Reading a minibinder's interface with LeuO

The binder covers a largely hydrophobic helical surface and a neighbouring strand edge on LeuO, an HTH-type transcriptional regulator from Gammaproteobacteria. All structures and binding effects here, however believable, are computed rather than measured.

Target sequence: MSDIRTLDFNLLKAFVVLLDECNVSRAAQRLSITQPAMSGILNRLRESFNDPLFVRVQHGMQPTDRALQLGQTARNILQDISSMLQPPILEPEHLNMTLRIAAMDYVQQIIALPLILRLRRLAPNVKVALLPVQGQNIKTLFEQNKIDLALVSRQHWI

Starting 86-residue minibinder: SPYEIIRIPVAKKEFEAYIRKAKGPREELRVRKIRWVANLAKDIIKLLKRKAEEFIEEHPELSEEERIKKFYKEAPKIIRKEVESR

Backbone model:
């Protein structure tokens, strides 16, 4: 990477899209630009990071180890920028909502109940509905719009 | 992935907070509020991690397996007391 002044936000967004798609044509389509424009962006990314970033494989592209490492950082940067662009929660005490949380019994004791206690102090008008999860498919609960947040292990999510 | 994942490591177990990503501007405000609450959960997890480290140091006489089992049994009480004292 040469200089922060030569790396722009759109270049970083395109990098993350390329990591998601691992395909120049699909990445271009997702960004609503032409494939030659995406190829030009990839060339600029290669120059900025001094790395191939993606190498051609049988059916598309494979990220280099460097691209995978940079990707973790790039996603965090974009998330931080997104947070800067959104209004903060300035008055949590005025929040008025019911939050539906799916959590396993042990997780409820460790995380959810202390969270409810802290919410009573910071955002007293936020109500919490706890739903037990005992082998249910959490993704189905999201798809059915029955929960807002799941506090589960990765093993249970998979 | 249609889901946002906030990783919450606790001792040898990992808990994650999952939030469905917003599909449009009307959902974005609600997701922002949910994310704010999930980040409060991360703060509680940082406290839990600190207490786990203290617990391990307070019980050097126990084997690693015994310390882990004992901590998980007592963790809800420990965290509740800490949150209530603040």
């Amino acid at each position: 990477m040469s200089d922060i002044r030569t790396l722009d936000f759109n270049l970083l967004k395109a990098f993350v899209v390329l990591l998601d798609e691992c395909n120049v044509s699909r990445a271009a389509q997702r960004l609503s630009i032409t494939q030659p424009a995406m190829s030009g962006i990839l060339n600029r990314l290669r120059e900025s990071f001094n790395d191939p970033l993606f190498v051609r494989v049988q059916h598309g592209m494979q990220p280099t180890d460097r691209a995978l490492q940079l990707g973790q950082t790039a996603r965090n940067i974009l998330q931080d920028i997104s947070s800067m662009l959104q209004p903060p929660i300035l008055e949590p005490e005025h929040l008025n909502m019911t939050l539906r949380i799916a959590a396993m019994d042990y997780v409820q004791q460790i995380i959810a109940l202390p969270l409810i206690l802290r919410l009573r102090r910071l955002a007293p008008n936020v109500k919490v509905a706890l739903l037990p999860v005992q082998g249910q498919n959490i993704k189905t609960l999201f798809e059915q719009n029955k929960i807002d947040l799941a506090l589960v292990s990765r093993q249970h999510w998979i | 992935s249609p889901y946002e994942i906030i990783r919450i490591p606790v001792a040898k177990k990992e808990f994650e907070a999952y939030i469905r990503k917003a599909k449009g501007p009307r959902e974005e405000l609600r997701v922002r509020k949910i994310r704010w609450v999930a980040n409060l959960a991360k703060d509680i997890i940082k406290l839990l991690k600190r207490k786990a480290e203290e617990f391990i140091e307070e019980h050097p006489e126990l084997s690693e397996e015994e310390r882990i089992k004992k901590f998980y049994k007592e963790a809800p009480k420990i965290i509740r007391k800490e949150v209530e004292s603040r």

Each variant is compared with its parent, the best design so far, and only improvements are carried forward. Mutated residues belong to the binder, and the residues they contact belong to the target.

1. Problem: On strand 2, E14 grazes target S153 and R154, while F15 packs against Y106, V107 and I111. What does E14D/F15V do? Solution: The variant is level by the score. D14 remains marginal and V15 meets V107 and L151, suggesting that a smaller hydrophobe suffices.

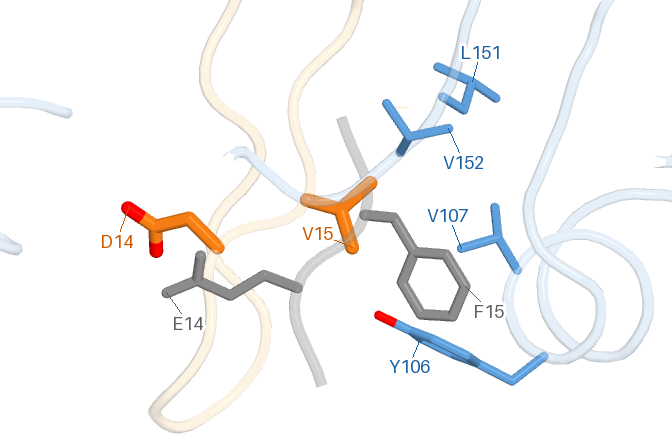
E14D/F15V with target Y106, V107, L151 and V152, showing old side chains in gray, new ones in orange and target residues in blue. In every panel, a dashed line is a polar contact in that particular model; a bond that most other predictions lack is treated as absent in the text.

2. Problem: Y3 on strand 1 lies against target K139, F142 and W157, and I79 on helix 2 against P114. How does Y3S/I79K fare? Solution: It is a poorer predicted binder. Neither replacement holds a contact, so lost nonpolar packing at either site may be responsible.

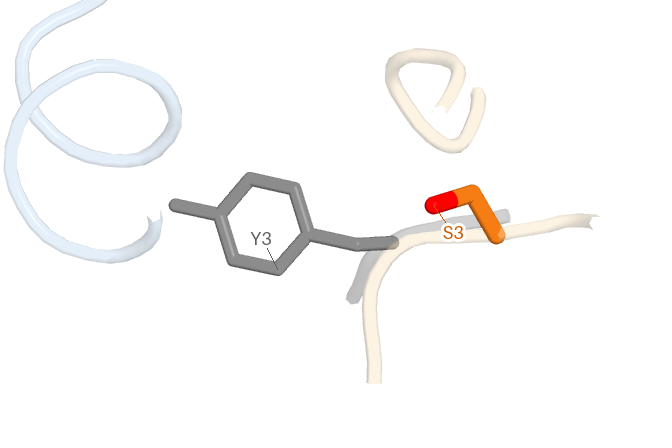
Y3S, with no target residue near enough to draw.

3. Problem: Next to F15 and its hydrophobic patch, E16 pairs its backbone with target V152 and forms a salt bridge to R154. What about F15I/E16L? Solution: The pair is computed to be neutral. I15 contacts V107 and L151. L16 keeps the backbone bond and rests against R154, so the charge appears dispensable.

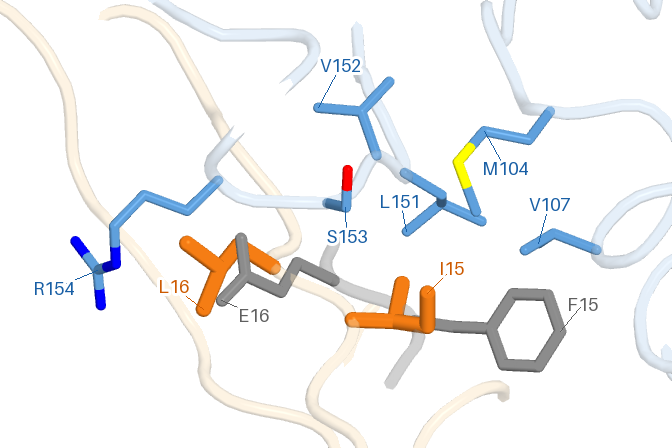
F15I/E16L with target V107, L151, V152 and R154.

4. Problem: E28 on helix 1 brushes target Q86, and Y72 on helix 2 leans on Y106. What follows from E28Y/Y72T? Solution: This is a far better predicted binder and becomes the parent. Y28 has no stable contact, while T72 still packs against Y106 and adds a backbone hydrogen bond. Binder E14 also pairs with the backbone of target R154. These bonds may help, but neither mutation can be credited alone.

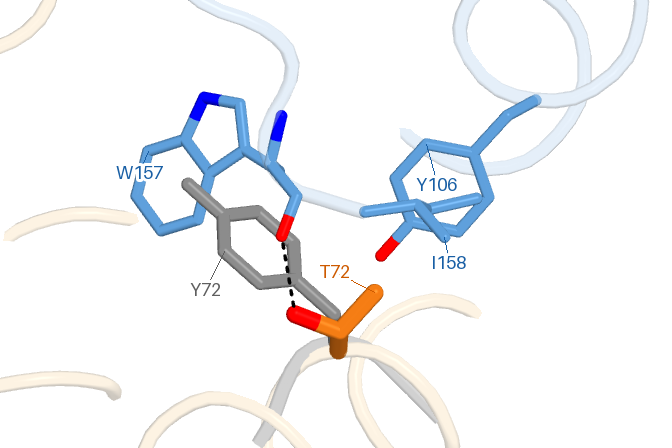
Y72T with target Y106, W157 and I158.

5. Problem: A17 on strand 2 skims target L149, A150 and L151, while I44 on helix 1 nestles against I111, P114 and L115. How does A17W/I44T compare? Solution: It is far inferior by the score. W17 contacts L149 and L151, T44 retains only P114, and the binder shifts. Tryptophan's bulk or threonine's polarity may disturb the fit.

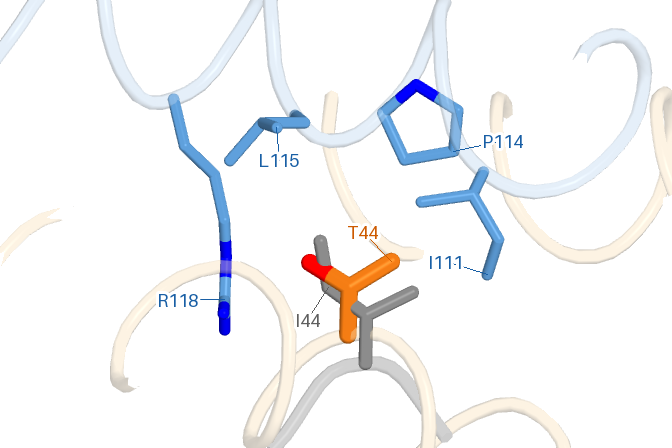
I44T with target I111, P114, L115 and R118.

6. Problem: Y3 rests on target K139 and F142, and A41 on helix 1 scarcely reaches I111 and L115. What does Y3R/A41V bring? Solution: It is computed to be strongly unfavorable. R3 approaches the similarly positive R154, V41 presses on L115 and L151, and the binder moves. Lost aromatic packing, repulsion and crowding are all plausible causes.

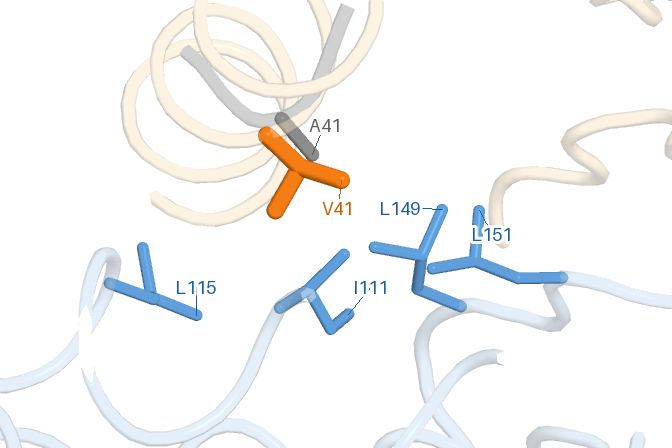
A41V with target I111, L115, L149 and L151.

7. Problem: On helix 1, A38 grazes target L149, and L40 sits among L115, L119 and L122. What happens with A38G/L40F? Solution: A much poorer predicted binder results. G38 loses contact, and F40 trades L119 for R118. Glycine may destabilize the helix, and the ring may fit the leucine cluster badly.

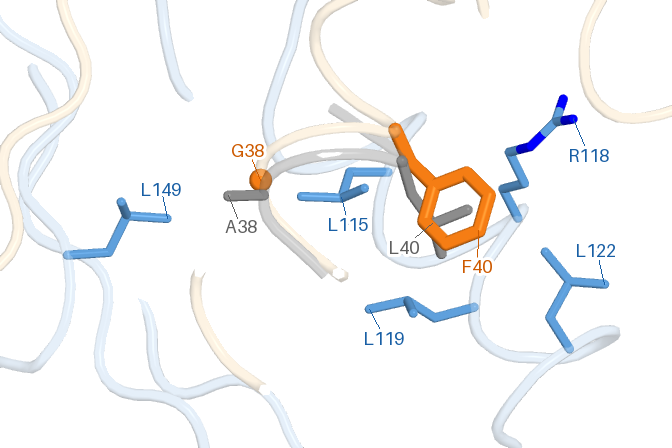
A38G/L40F with target L115, R118, L119, L122 and L149.

8. Problem: K13 on strand 2 brushes target Q155 and W157, while P76 on helix 2 meets Y106 and I110. Where does K13Y/P76W rank? Solution: By the score, it is greatly inferior. Y13 packs along Q155 through I158 and adds hydrogen bonds, while W76 moves to Q109 and L113. Binder F15 also leaves target I110, so uncovering that residue may outweigh the gains.

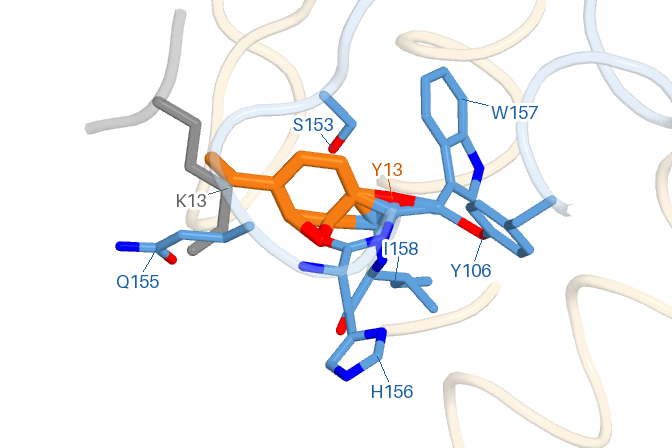
K13Y with target Q155, H156, W157 and I158.

9. Problem: Y3 covers target K139 and F142, and P76 covers Y106 and I110. What is the effect of Y3L/P76L? Solution: The mutations are computed to be highly unfavorable. L3 keeps only F142, and L76 contacts P114 instead. Hydrophobicity without the matching shape seems insufficient at one or both sites.

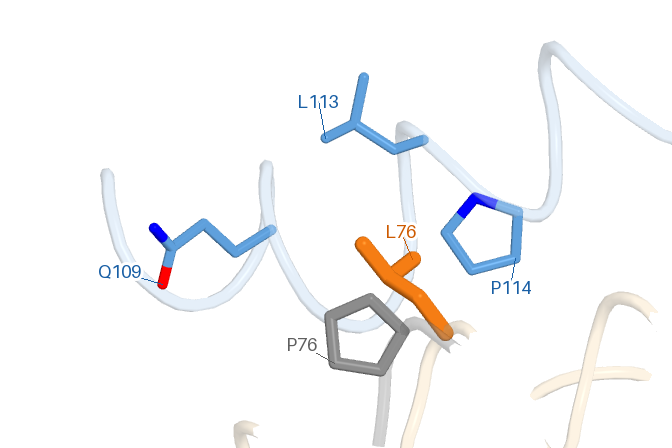
P76L with target Q109, L113 and P114.

10. Problem: Late in helix 2, V83 touches target R118, and E84 skims L117. How does V83L/E84D fare? Solution: It is a far poorer predicted binder. L83 keeps R118 and gains a backbone hydrogen bond to R121, while D84 loses contact. These local changes explain little, though distant losses at target Y106, I110 and I111 may matter.

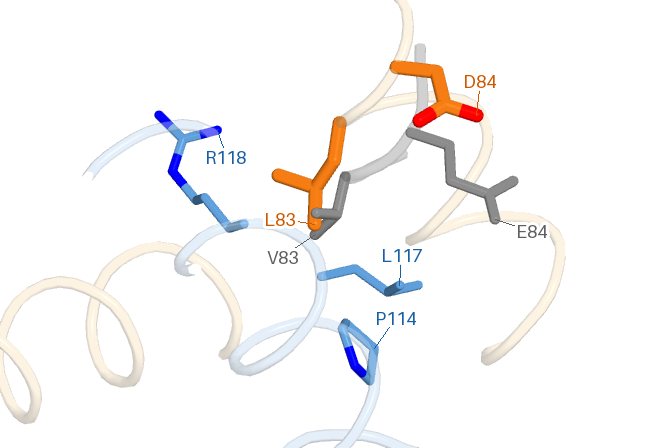
V83L/E84D with target P114, L117 and R118.

11. Problem: K33 on helix 1 lies along target L95 and M97, and I79 rests on P114. What comes of K33W/I79Y? Solution: The variant is inferior by the score. W33 adds P92, and Y79 adds packing and a hydrogen bond with R118. Fitting the rings may cost contacts elsewhere, including binder E14's backbone bond to target R154.

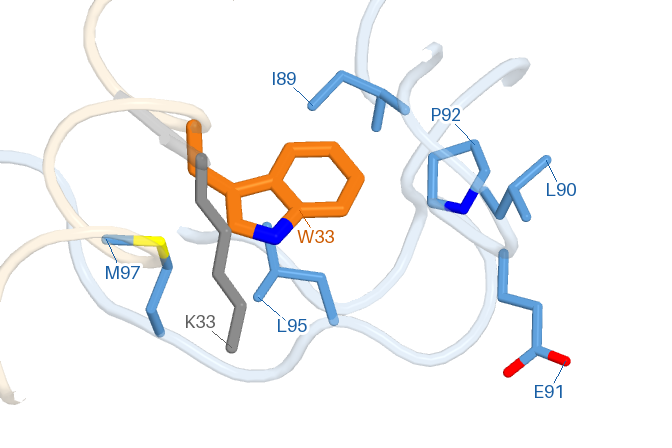
K33W with target P92, L95 and M97.

12. Problem: E16 engages target V152 and R154, while R35 on helix 1 touches Q86. What does E16G/R35P do? Solution: It is computed to be unfavorable. G16 keeps its backbone bond but loses R154, and P35 has no lasting contact. Glycine may loosen the strand, and proline may distort the helix.

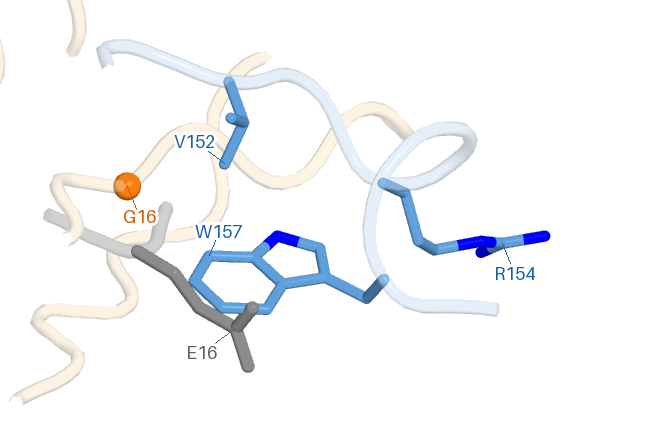
E16G with target V152, R154 and W157.

13. Problem: Y3 meets target K139 and F142, and F15 now sits against I110, I111 and S153. How does Y3P/F15P compare? Solution: This makes a poorer predicted binder. P3 loses contact, and P15 only grazes V152 and S153. Removing the aromatic rings probably costs packing, and proline, lacking a backbone NH, generally suits strands poorly.

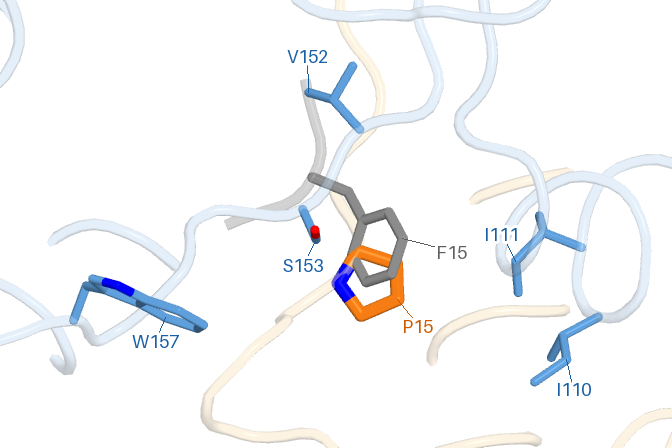
F15P with target I110, I111, V152 and S153.

14. Problem: Loop residue K12 brushes target Q155, and terminal R86 hardly reaches R118 and R121. What about K12G/R86Q? Solution: Predicted binding is essentially unchanged. G12 makes no contact, and Q86 hydrogen-bonds to R118. Both sites seem peripheral.

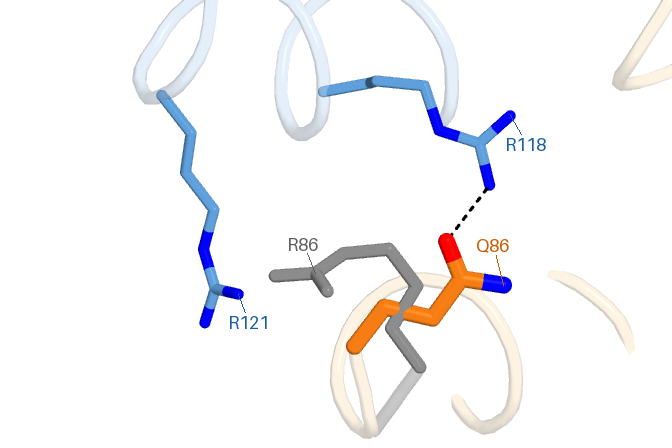
R86Q with target R118 and R121.

15. Problem: I19 on strand 2 lightly touches target F142, D148 and L149, while W36 on helix 1 spans I89, P92, L95 and A123. What follows from I19K/W36M? Solution: It is far inferior by the score. K19 finds no partner, M36 meets L90, P92 and L95, and the binder repositions. Methionine may be too slender to replace the broad ring, though the new charge could also contribute.

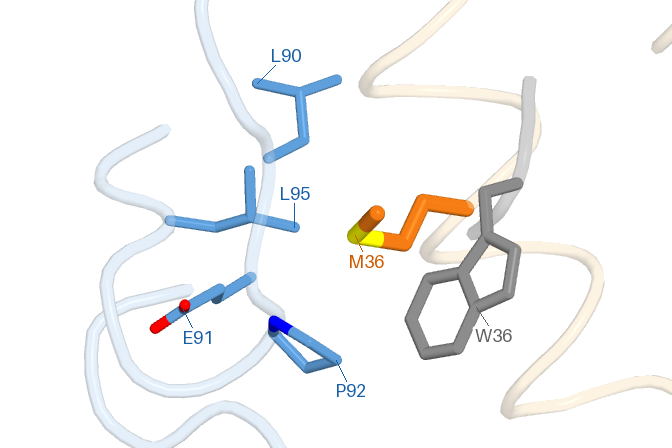
W36M with target L90, E91, P92 and L95.

16. Problem: K13 skims target Q155 and W157, and T72 contacts Y106 through packing and a backbone hydrogen bond. Where does K13M/T72Y rank? Solution: It is a better predicted binder and becomes the parent. M13 only brushes S153 through H156, and the restored Y72 keeps both interactions. The contacts do not clearly explain the gain.

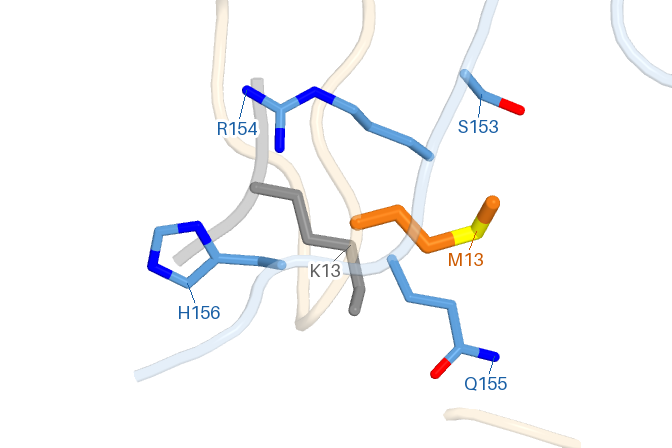
K13M with target S153, R154, Q155 and H156.

17. Problem: R30 on helix 1 touches target M97, bonds to the T98 backbone and forms a salt bridge to D148 near R100, while R86 grazes R121. What does R30K/R86I change? Solution: The pair is computed to be roughly neutral. K30 retains only its proximity to the like-charged R100. I86 packs against R118 and makes a backbone hydrogen bond to R121. Either these changes offset each other or R30's contacts matter little.

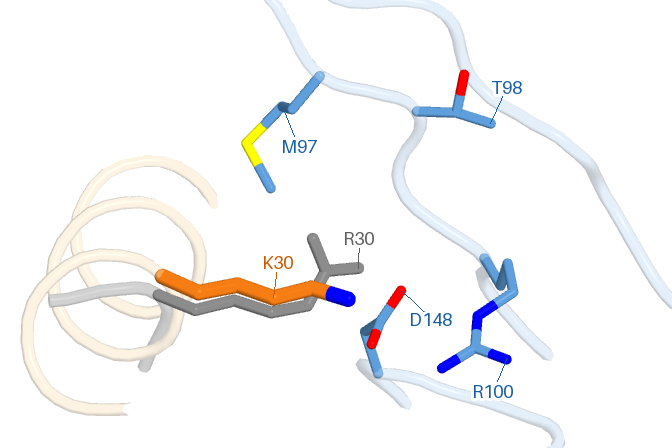
R30K with target M97, T98, R100 and D148.

18. Problem: M13 lies loosely along target S153 through H156, and A17 just reaches A150 and L151. How does M13V/A17I fare? Solution: It is comparable by the score. V13 stays marginal and I17 packs against L151, suggesting room for a medium-sized hydrophobe.

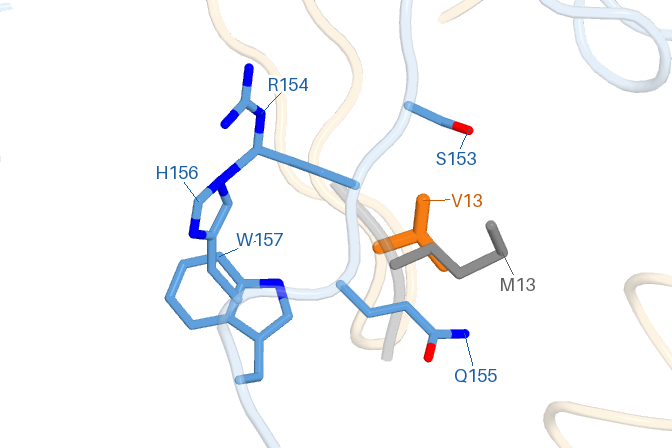
M13V with target S153, R154, Q155, H156 and W157.

The best design overall is variant 16: SPYEIIRIPVAKMEFEAYIRKAKGPREYLRVRKIRWVANLAKDIIKLLKRKAEEFIEEHPELSEEERIKKFYKEAPKIIRKEVESR

With Y72 restored, it differs from the start only by K13M/E28Y, yet it is a far better predicted binder. Neither side chain grips the target, so the benefit may be indirect.

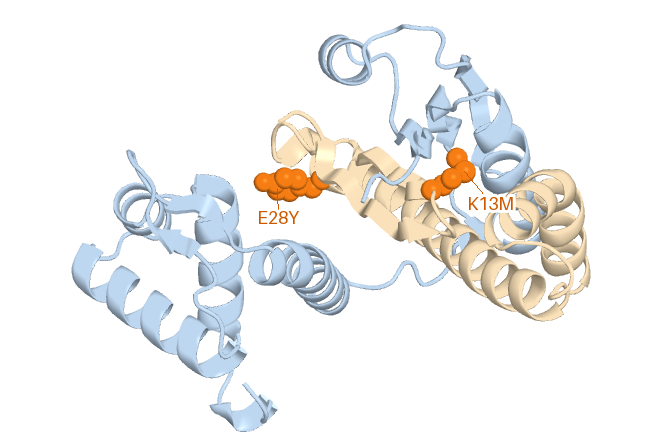
The final complex, with the target pale blue, the binder pale orange and the K13M/E28Y side chains as orange spheres.

Against LeuO, the predictions favor a strand whose backbone pairs with target A150, V152 and R154, here through binder Y18, E16 and E14. They favor aromatic Y3 and Y18 against target F142 and a hydrophobe at binder position 15, while position 16 accepts glutamate or leucine. On helix 1, broad W36 and aliphatic V37, L40 and I44 cover the target's nonpolar surface, including L95, I111, L115 and L119. On helix 2, Y72, compact P76 and aliphatic I79 meet target Y106, I110 and P114.

Because the mutations come in pairs, individual blame is uncertain. Still, the predictions favor keeping binder M13, Y28, V83 and E84, and avoiding new glycines or prolines in strands and helices, polar residues at hydrophobic contacts, and large rings where smaller side chains already fit.